Biochemist: The target is the phage head-tail adaptor from Enterococcus: MLPFEILREEDTGEVDERNNPIMEWTVIHTLEGLMDMITGSDEQTYQNSLIATSQQVLISEDTSFEVLTTDRIKNPRTGIEFEITYVDDVMELKHHIEIYCKRWT

The starting binder is: SRTYEEVFREAPEEAGGDPAIESQLARAIMRNRDYQPAIRLQAVSIFERHNKKDLDLVREARRVLEEVIRVAKSDFTRRKAMRLRAALEDVL

Folding the sequences together gives this model.
């Protein structure tokens, strides 16, 4: 299990030159987990578009924090950020979560 | 072979199908060995979301997961099925 940062976009309370809200991405939680690749021919038969468009899944036993699909994941060791496509509290059992994601580009 | 979307509607929380209908469809899919292991696995996840308090239904889902683990060609599908089985063991 390795630490991954959960980022959330929040209003800073300030505005820019055009009076638009200034937003910032903030680390709101650190999640201990394992990143697994979504690969293999069987995975292409998953026709749930949220899973089919993902490249990785972050698996964690930390069910204490509600991760939103609008959050991002950051690997603090590499600086790589991921866009979240689907968050699954597996069968709503609070045993573990699976966060489906793809690399942010 | 039919895809998940051809047999079972997409069910993100925001789309919100009728829980009773969603559960019935998922049960039918997970019981049918003609579906690919990955599709059956997804159906188990949807089914158990709605039925986790009925131990006979949990045992049925566990049996399906054990079949998926045995026959899946993909390591990803097998690992996912093993995680779901571990989650169900905590209920039993």
């Amino acid at each position: 299990m390795l630490p991954f940062e959960i980022l959330r976009e929040e209003d800073t309370g300030e505005v820019d030159e055009r009076n638009n809200p200034i937003m910032e991405w903030t680390v709101i939680h650190t999640l201990e987990g394992l990143m697994d690749m979504i690969t293999g021919s069987d995975e292409q038969t998953y026709q749930n578009s949220l899973i089919a468009t993902s490249q990785q899944v972050l698996i964690s036993e930390d069910t204490s924090f509600e991760v939103l699909t609008t959050d991002r994941i950051k690997n603090p060791r590499t600086g790589i950020e991921f866009e979240i496509t689907y968050v699954d509290d597996v069968m709503e059992l609070k045993h573990h979560i699976e966060i489906y994601c793809k690399r942010w580009t | 072979s039919r895809t998940y979307e051809e047999v079972f509607r997409e069910a993100p929380e925001e789309a919100g199908g009728d829980p009773a209908i969603e559960s019935q469809l998922a049960r039918a899919i997970m019981r049918n060995r003609d579906y690919q292991p990955a599709i059956r696995l997804q159906a188990v996840s949807i089914f158990e979301r709605h039925n986790k308090k009925d131990l006979d239904l949990v045992r049925e889902a566990r049996r399906v997961l054990e079949e998926v683990i045995r026959v899946a060609k993909s390591d990803f599908t097998r690992r996912k099925a093993m995680r779901l089985r571990a989650a169900l063991e905590d209920v039993l």

Structural biologist: Every structure and effect here comes from a computer prediction of the interface, with nothing measured.

Biochemist: Would you expect the first trial, S45F+K52Y, to loosen this binder's hold on the target?

Structural biologist: No, the predicted hold is about the same. On helix 3, Ser45 only grazes the target, whereas Phe45 rests against target Tyr86 and Asp88. Loop residue 52 trades a salt bridge to target Glu92 for packing against Met91. These changes may cancel out. The starting binder remains the template, the design we build on.

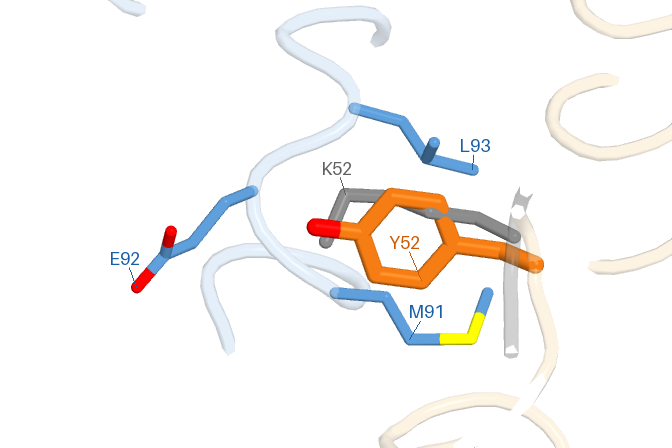
K52Y beside target Met91, Glu92 and Leu93, with the old side chain gray, the new one orange and target residues blue. Throughout, dashed lines are the polar contacts of just the one model drawn; the description keeps to bonds found in a majority of the models.

Biochemist: Assuming the E5S+K80V variant were built, would it beat the template?

Structural biologist: Probably not; it is predicted to fall far short. In the template, Glu5 hydrogen-bonds to the backbone of target Ser49, while Lys80 pairs with target Glu98 and bonds to Tyr100. The variant cannot be placed reliably. Valine cannot supply lysine's polar contacts, though either replacement could be responsible.

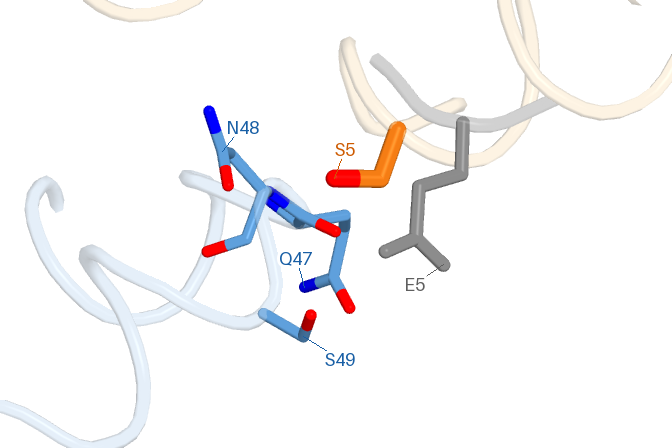
E5S, overlaid on the template's pose, near target Gln47, Asn48 and Ser49.

Biochemist: Say we engineered Q36L+R79H into the binder. Gain, loss, or no real change?

Structural biologist: A predicted loss. The binder's Gln36 hydrogen-bonds from a loop to target Thr45, and its Arg79 forms a salt bridge from helix 5 to target Asp36. The variant's position is uncertain, but nonpolar leucine and shorter, mostly neutral histidine seem poor substitutes.

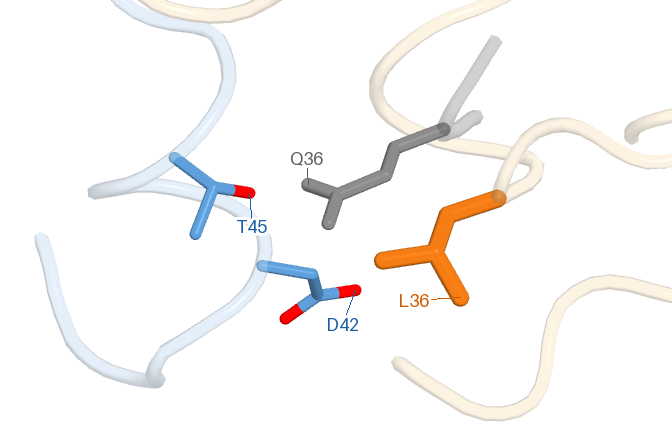
Q36L with target Asp42 and Thr45.

Biochemist: Should E5Q+F76A be avoided?

Structural biologist: Yes, predicted binding drops. Phe76, on the binder's helix 5, lies against target Ile38, Glu43, Tyr46 and Val57, and alanine would probably leave that patch uncovered. With no dependable arrangement for the variant, I cannot separate this from the removal of the binder's charge at position 5.

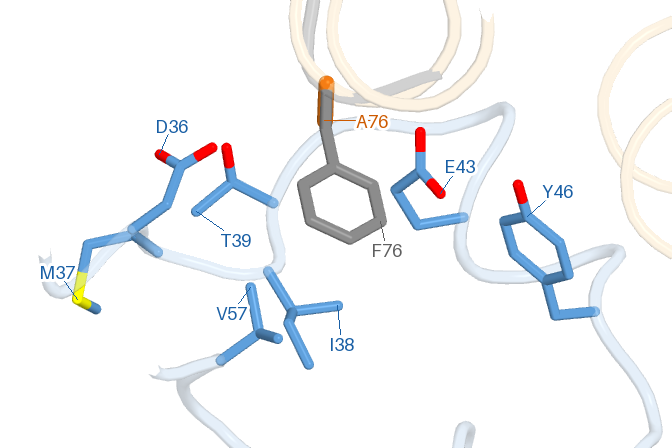
F76A, overlaid on the template's pose, near target Ile38, Glu43, Tyr46 and Val57.

Biochemist: Would you expect E5A+E48V to loosen the hold?

Structural biologist: No, the predicted hold becomes much tighter, and this is the new template. Ala5, on helix 1, nestles against target Asn48 in place of the bond to Ser49. Val48, on helix 3, keeps the contact with target Met91 and plausibly suits that greasy side chain better than glutamate. Shedding two negative charges may also help against this acidic target. Binder Lys52 swaps its salt bridge with target Glu92 for a bond to that residue's backbone. Neither replacement can take the credit alone.

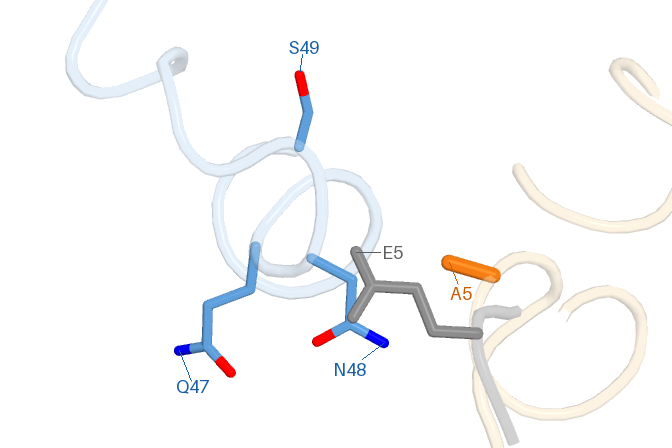
E5A with target Gln47, Asn48 and Ser49.

Biochemist: If the F76N variant were built, would it outdo this template?

Structural biologist: Probably not; its computed binding is far weaker. The binder's Phe76 now covers target Asp36, Met37, Ile38, Asp42 and Val57. Asparagine bonds to the Met37 backbone and still touches Asp42, but leaves Ile38 and Val57. One hydrogen bond apparently cannot repay that lost hydrophobic packing.

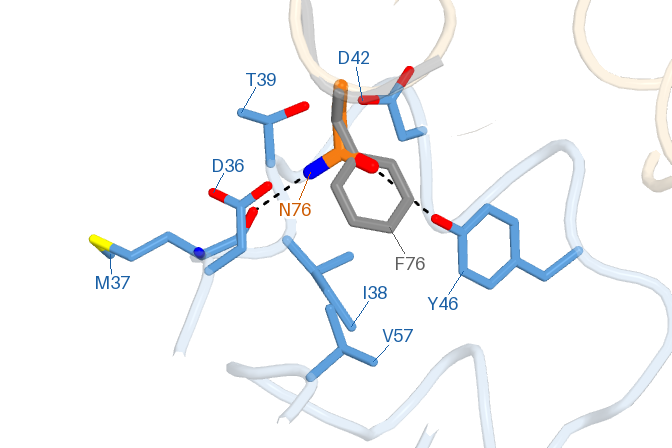
F76N with target Met37, Ile38, Asp42 and Val57.

Biochemist: Suppose we introduce K52M+R79V. Gain, loss, or little difference?

Structural biologist: A large predicted loss. Methionine cannot reproduce binder Lys52's bond to the target Glu92 backbone, and valine cannot form Arg79's salt bridge with target Asp36. No trustworthy complex emerges, so this is inference. Both variants lacking Arg79 suffer, although each carries a second replacement.

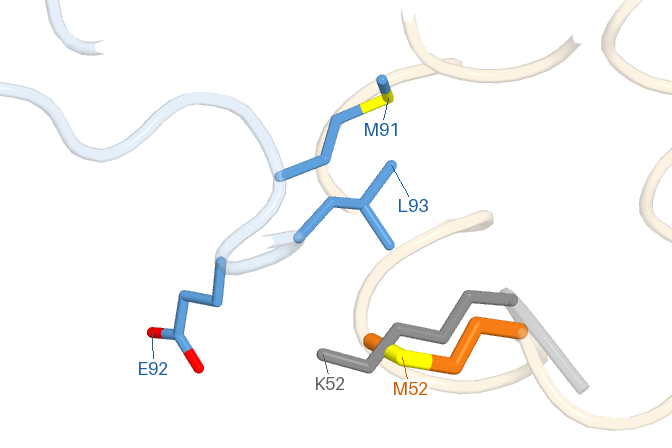
K52M with target Met91, Glu92 and Leu93.

Biochemist: Should we steer clear of T77K?

Structural biologist: Yes, binding is expected to drop. Thr77, on the binder's helix 5, hydrogen-bonds to target Asp42, whereas lysine merely brushes target Thr45. A positive charge near an aspartate sounds attractive, but lysine is probably too long for this close contact.

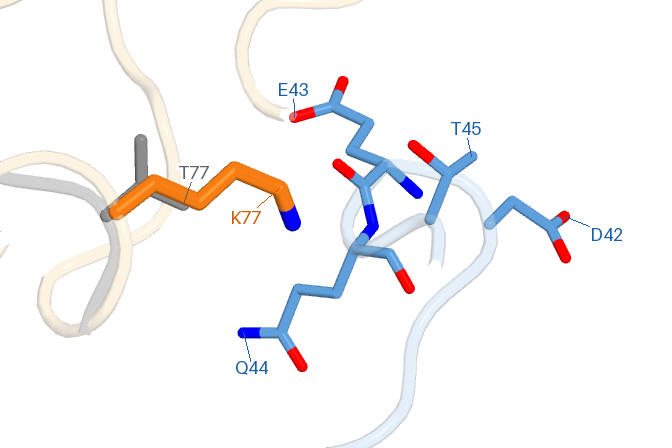
T77K with target Asp42, Glu43, Gln44 and Thr45.

Biochemist: Would V91D loosen the binder's grip?

Structural biologist: Yes, it loosens in the prediction. Both side chains sit at the end of helix 5 against target Leu93, but pressing a charged group onto leucine probably carries a cost in lost hydration. Elsewhere, binder Arg49 gains a salt bridge to target Asp89, while binder Phe76 slips off target Asp36 and Met37.

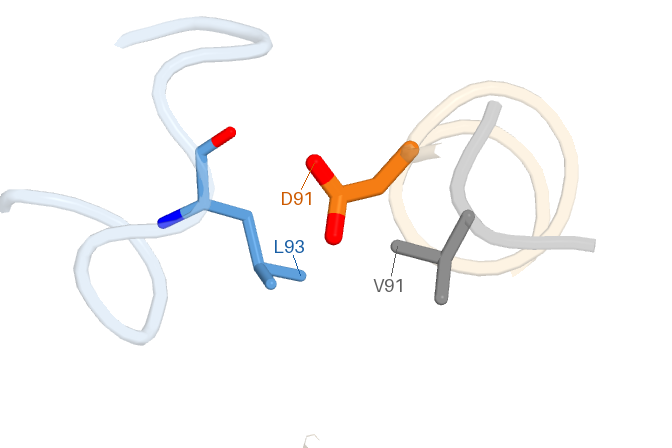
V91D with target Leu93.

Biochemist: Assuming F76Q+A87G were made, would it beat the template?

Structural biologist: Probably not; it is predicted to trail far behind. Like asparagine, binder Gln76 bonds to the target Met37 backbone but gives up the ring's packing. Further along helix 5, Ala87 rests on target His95, which glycine hardly reaches. Glycine may also destabilize the helix, so both replacements could contribute.

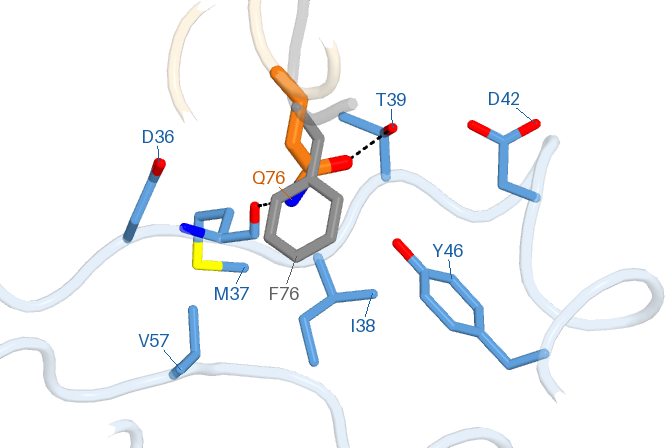
F76Q with target Asp36, Met37, Ile38 and Val57.

Biochemist: Say we put L84Y into the binder. Gain, loss, or no real change?

Structural biologist: A predicted gain, and it becomes the template. Leu84, on helix 5, touches target Val90 and Met91. Tyrosine keeps both, extends to target His96 and Glu98, and hydrogen-bonds to that glutamate. A ring tipped with a hydroxyl seems well matched to a hydrophobic patch with a polar edge.

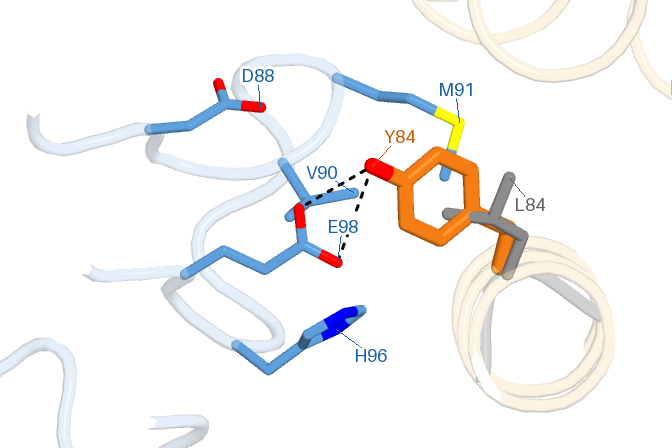
L84Y with target Val90, Met91, His96 and Glu98.

Biochemist: Should I39V+F76K be avoided?

Structural biologist: Yes, modelled binding drops sharply. Binder Lys76 forms salt bridges with target Asp36 and Asp42 and bonds to the Met37 backbone, but abandons Ile38 and Val57. On helix 3, the shorter Val39 loses hold of target Thr45, and binder Tyr4 loses packing too. The blame cannot be divided, but new salt bridges evidently do not rescue the pair.

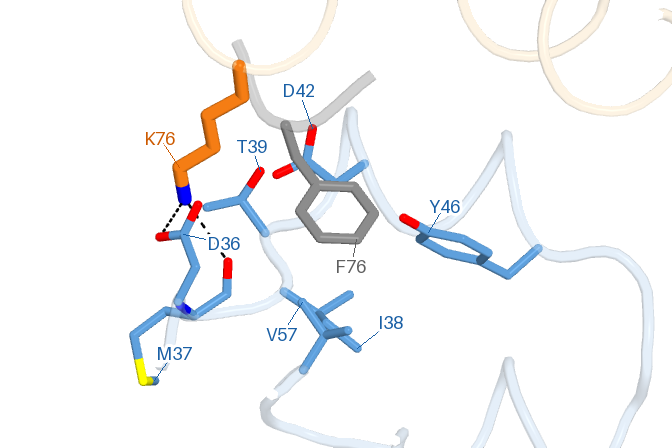
F76K with target Asp36, Met37, Ile38, Asp42 and Val57.

Biochemist: Would you expect Y4F+K80R to weaken the hold?

Structural biologist: Yes, the computed hold is weaker. Tyr4, on helix 1, lies against target Thr45, Tyr46 and Ile51 and shares a backbone hydrogen bond with Thr45, whereas Phe4 makes no lasting contact. Binder Arg80 keeps the bond to target Tyr100 and adds a salt bridge to Glu98. That points toward position 4, though binder Arg83 also loses contact with target His96, perhaps through crowding by Arg80.

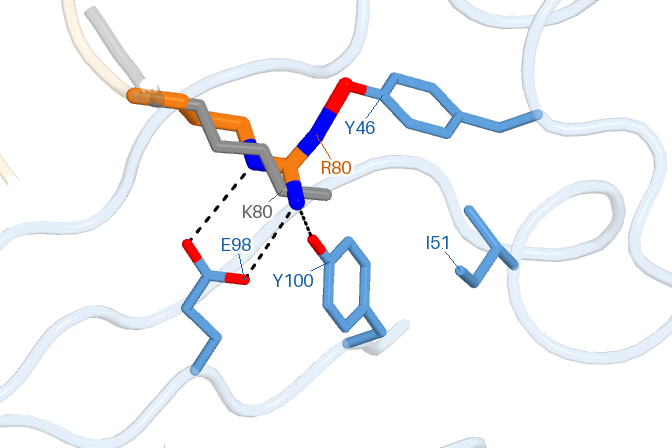
K80R with target Tyr46, Ile51, Glu98 and Tyr100.

Biochemist: If K80M+Y84F were built, would it bind better than the template?

Structural biologist: Probably not; it is expected to fall short. Binder Met80 cannot make lysine's bond to target Tyr100. Binder Phe84 stays on target Val90 and Met91 but loses His96 and Glu98. Both replacements remove a polar tip, which suggests that this area wants more than hydrophobic bulk.

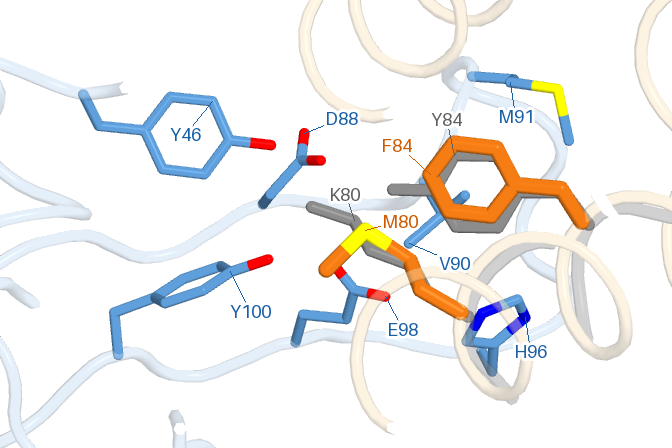
K80M+Y84F with target Val90, Met91, His96, Glu98 and Tyr100.

Biochemist: Say we engineered in Q36G+Y84L. Would binding rise, fall or stay level?

Structural biologist: It is predicted to fall. Returning to Leu84 gives up target His96 and Glu98, while Gly36 has no side chain to bond with target Thr45. Leucine already compares unfavorably with tyrosine as a single replacement, so glycine's share is unclear.

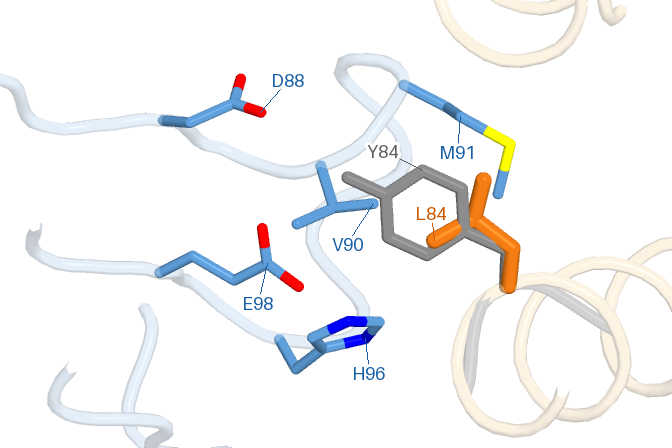
Y84L with target Val90, Met91, His96 and Glu98.

Biochemist: Is L65V+D90E something to avoid?

Structural biologist: Not necessarily; it is about neutral in the prediction, and the template stays. Position 65, on helix 4, has no persistent target contact either way. On helix 5, Glu90 still touches target His95 but lacks aspartate's hydrogen bond. Binder Tyr84 also loses its bond to target Glu98, so that bond appears dispensable here. New contacts may compensate, including binder Ser45 with the target Met91 backbone and binder Val48 with target Leu93.

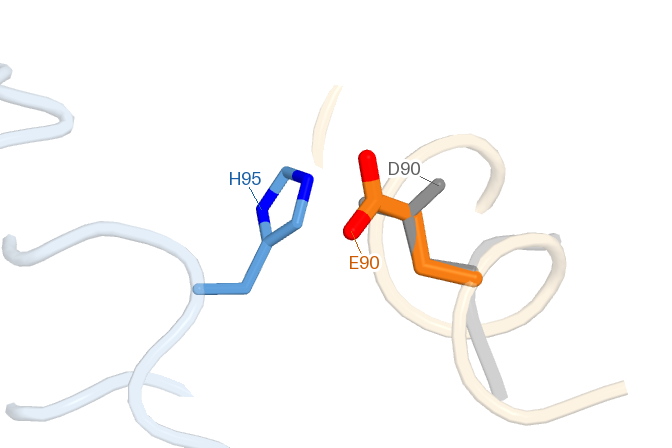
D90E with target His95.

Biochemist: Would you expect R49F to loosen the hold?

Structural biologist: Yes, the modelled hold loosens. Arg49, on helix 3, lies along target Met91 and Glu92 and forms a salt bridge with the latter. Phenylalanine touches only Glu92 and cannot balance its charge, a likely reason for the decline. Binder Tyr4 also loses contacts, which the local change does not readily explain.

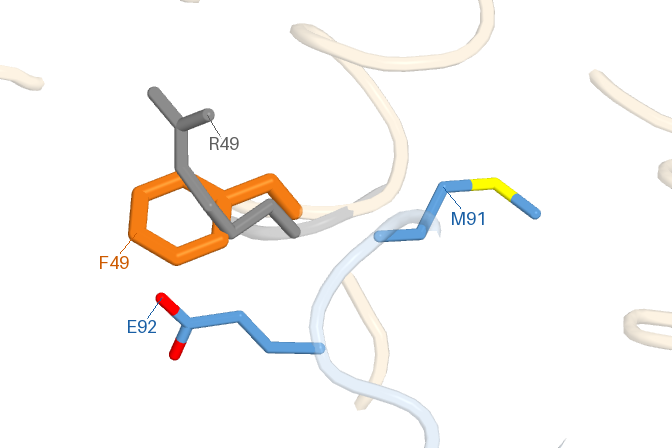
R49F with target Met91 and Glu92.

Biochemist: Assuming the F76W+A86N variant were built, would it beat the template?

Structural biologist: Probably not; its predicted binding is weaker. Binder Trp76 keeps target Ile38 and Val57, reaches Glu43 and bonds to the Met37 backbone, but the binder's Tyr4 and Gln36 lose their bonds to target Thr45. The larger ring may nudge the partners out of alignment. Binder residue 86 only skims target His95 in either form, though asparagine could weaken helix 5.

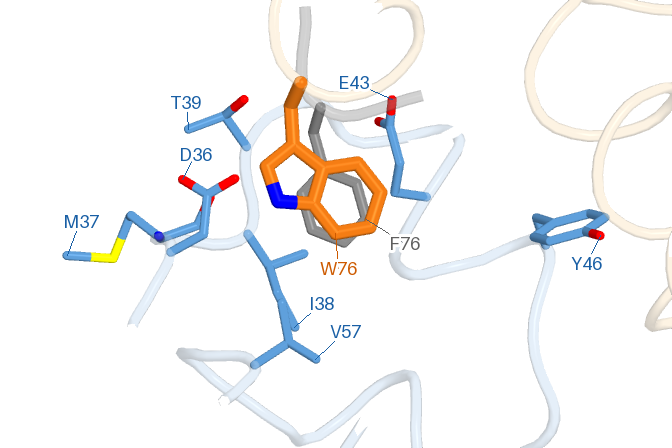
F76W with target Met37, Ile38, Glu43 and Val57.

Biochemist: Which design comes out best overall?

Structural biologist: The one carrying E5A+E48V+L84Y, which has a confidently modelled interface and is predicted to bind far better than the start: SRTYAEVFREAPEEAGGDPAIESQLARAIMRNRDYQPAIRLQAVSIFVRHNKKDLDLVREARRVLEEVIRVAKSDFTRRKAMRYRAALEDVL

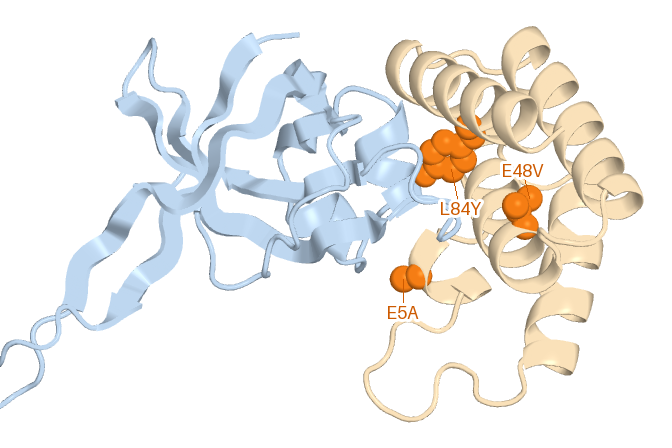
The whole final complex, with the target pale blue, the binder pale orange and the side chains that differ from the start as orange spheres.

Biochemist: So what does this target want from a binder?

Structural biologist: The predictions favor an interface built around helix 5, with Phe76 covering target Ile38 and Val57, and Tyr84 spanning target Val90 and Met91 out to Glu98. Single replacements also support a short hydrogen-bonding Thr77 at target Asp42, a nonpolar Val91 at target Leu93 and, from helix 3, a positive Arg49 at target Glu92.

Paired replacements give less certain support to keeping the binder's Tyr4, Gln36, Arg79 and Lys80, while small, uncharged Ala5 and Val48 are strongly favored together over two glutamates. The predictions disfavor trading the ring at position 76 for polar contacts, placing a charge against target Leu93, and stripping the polar groups that meet the target's acidic residues.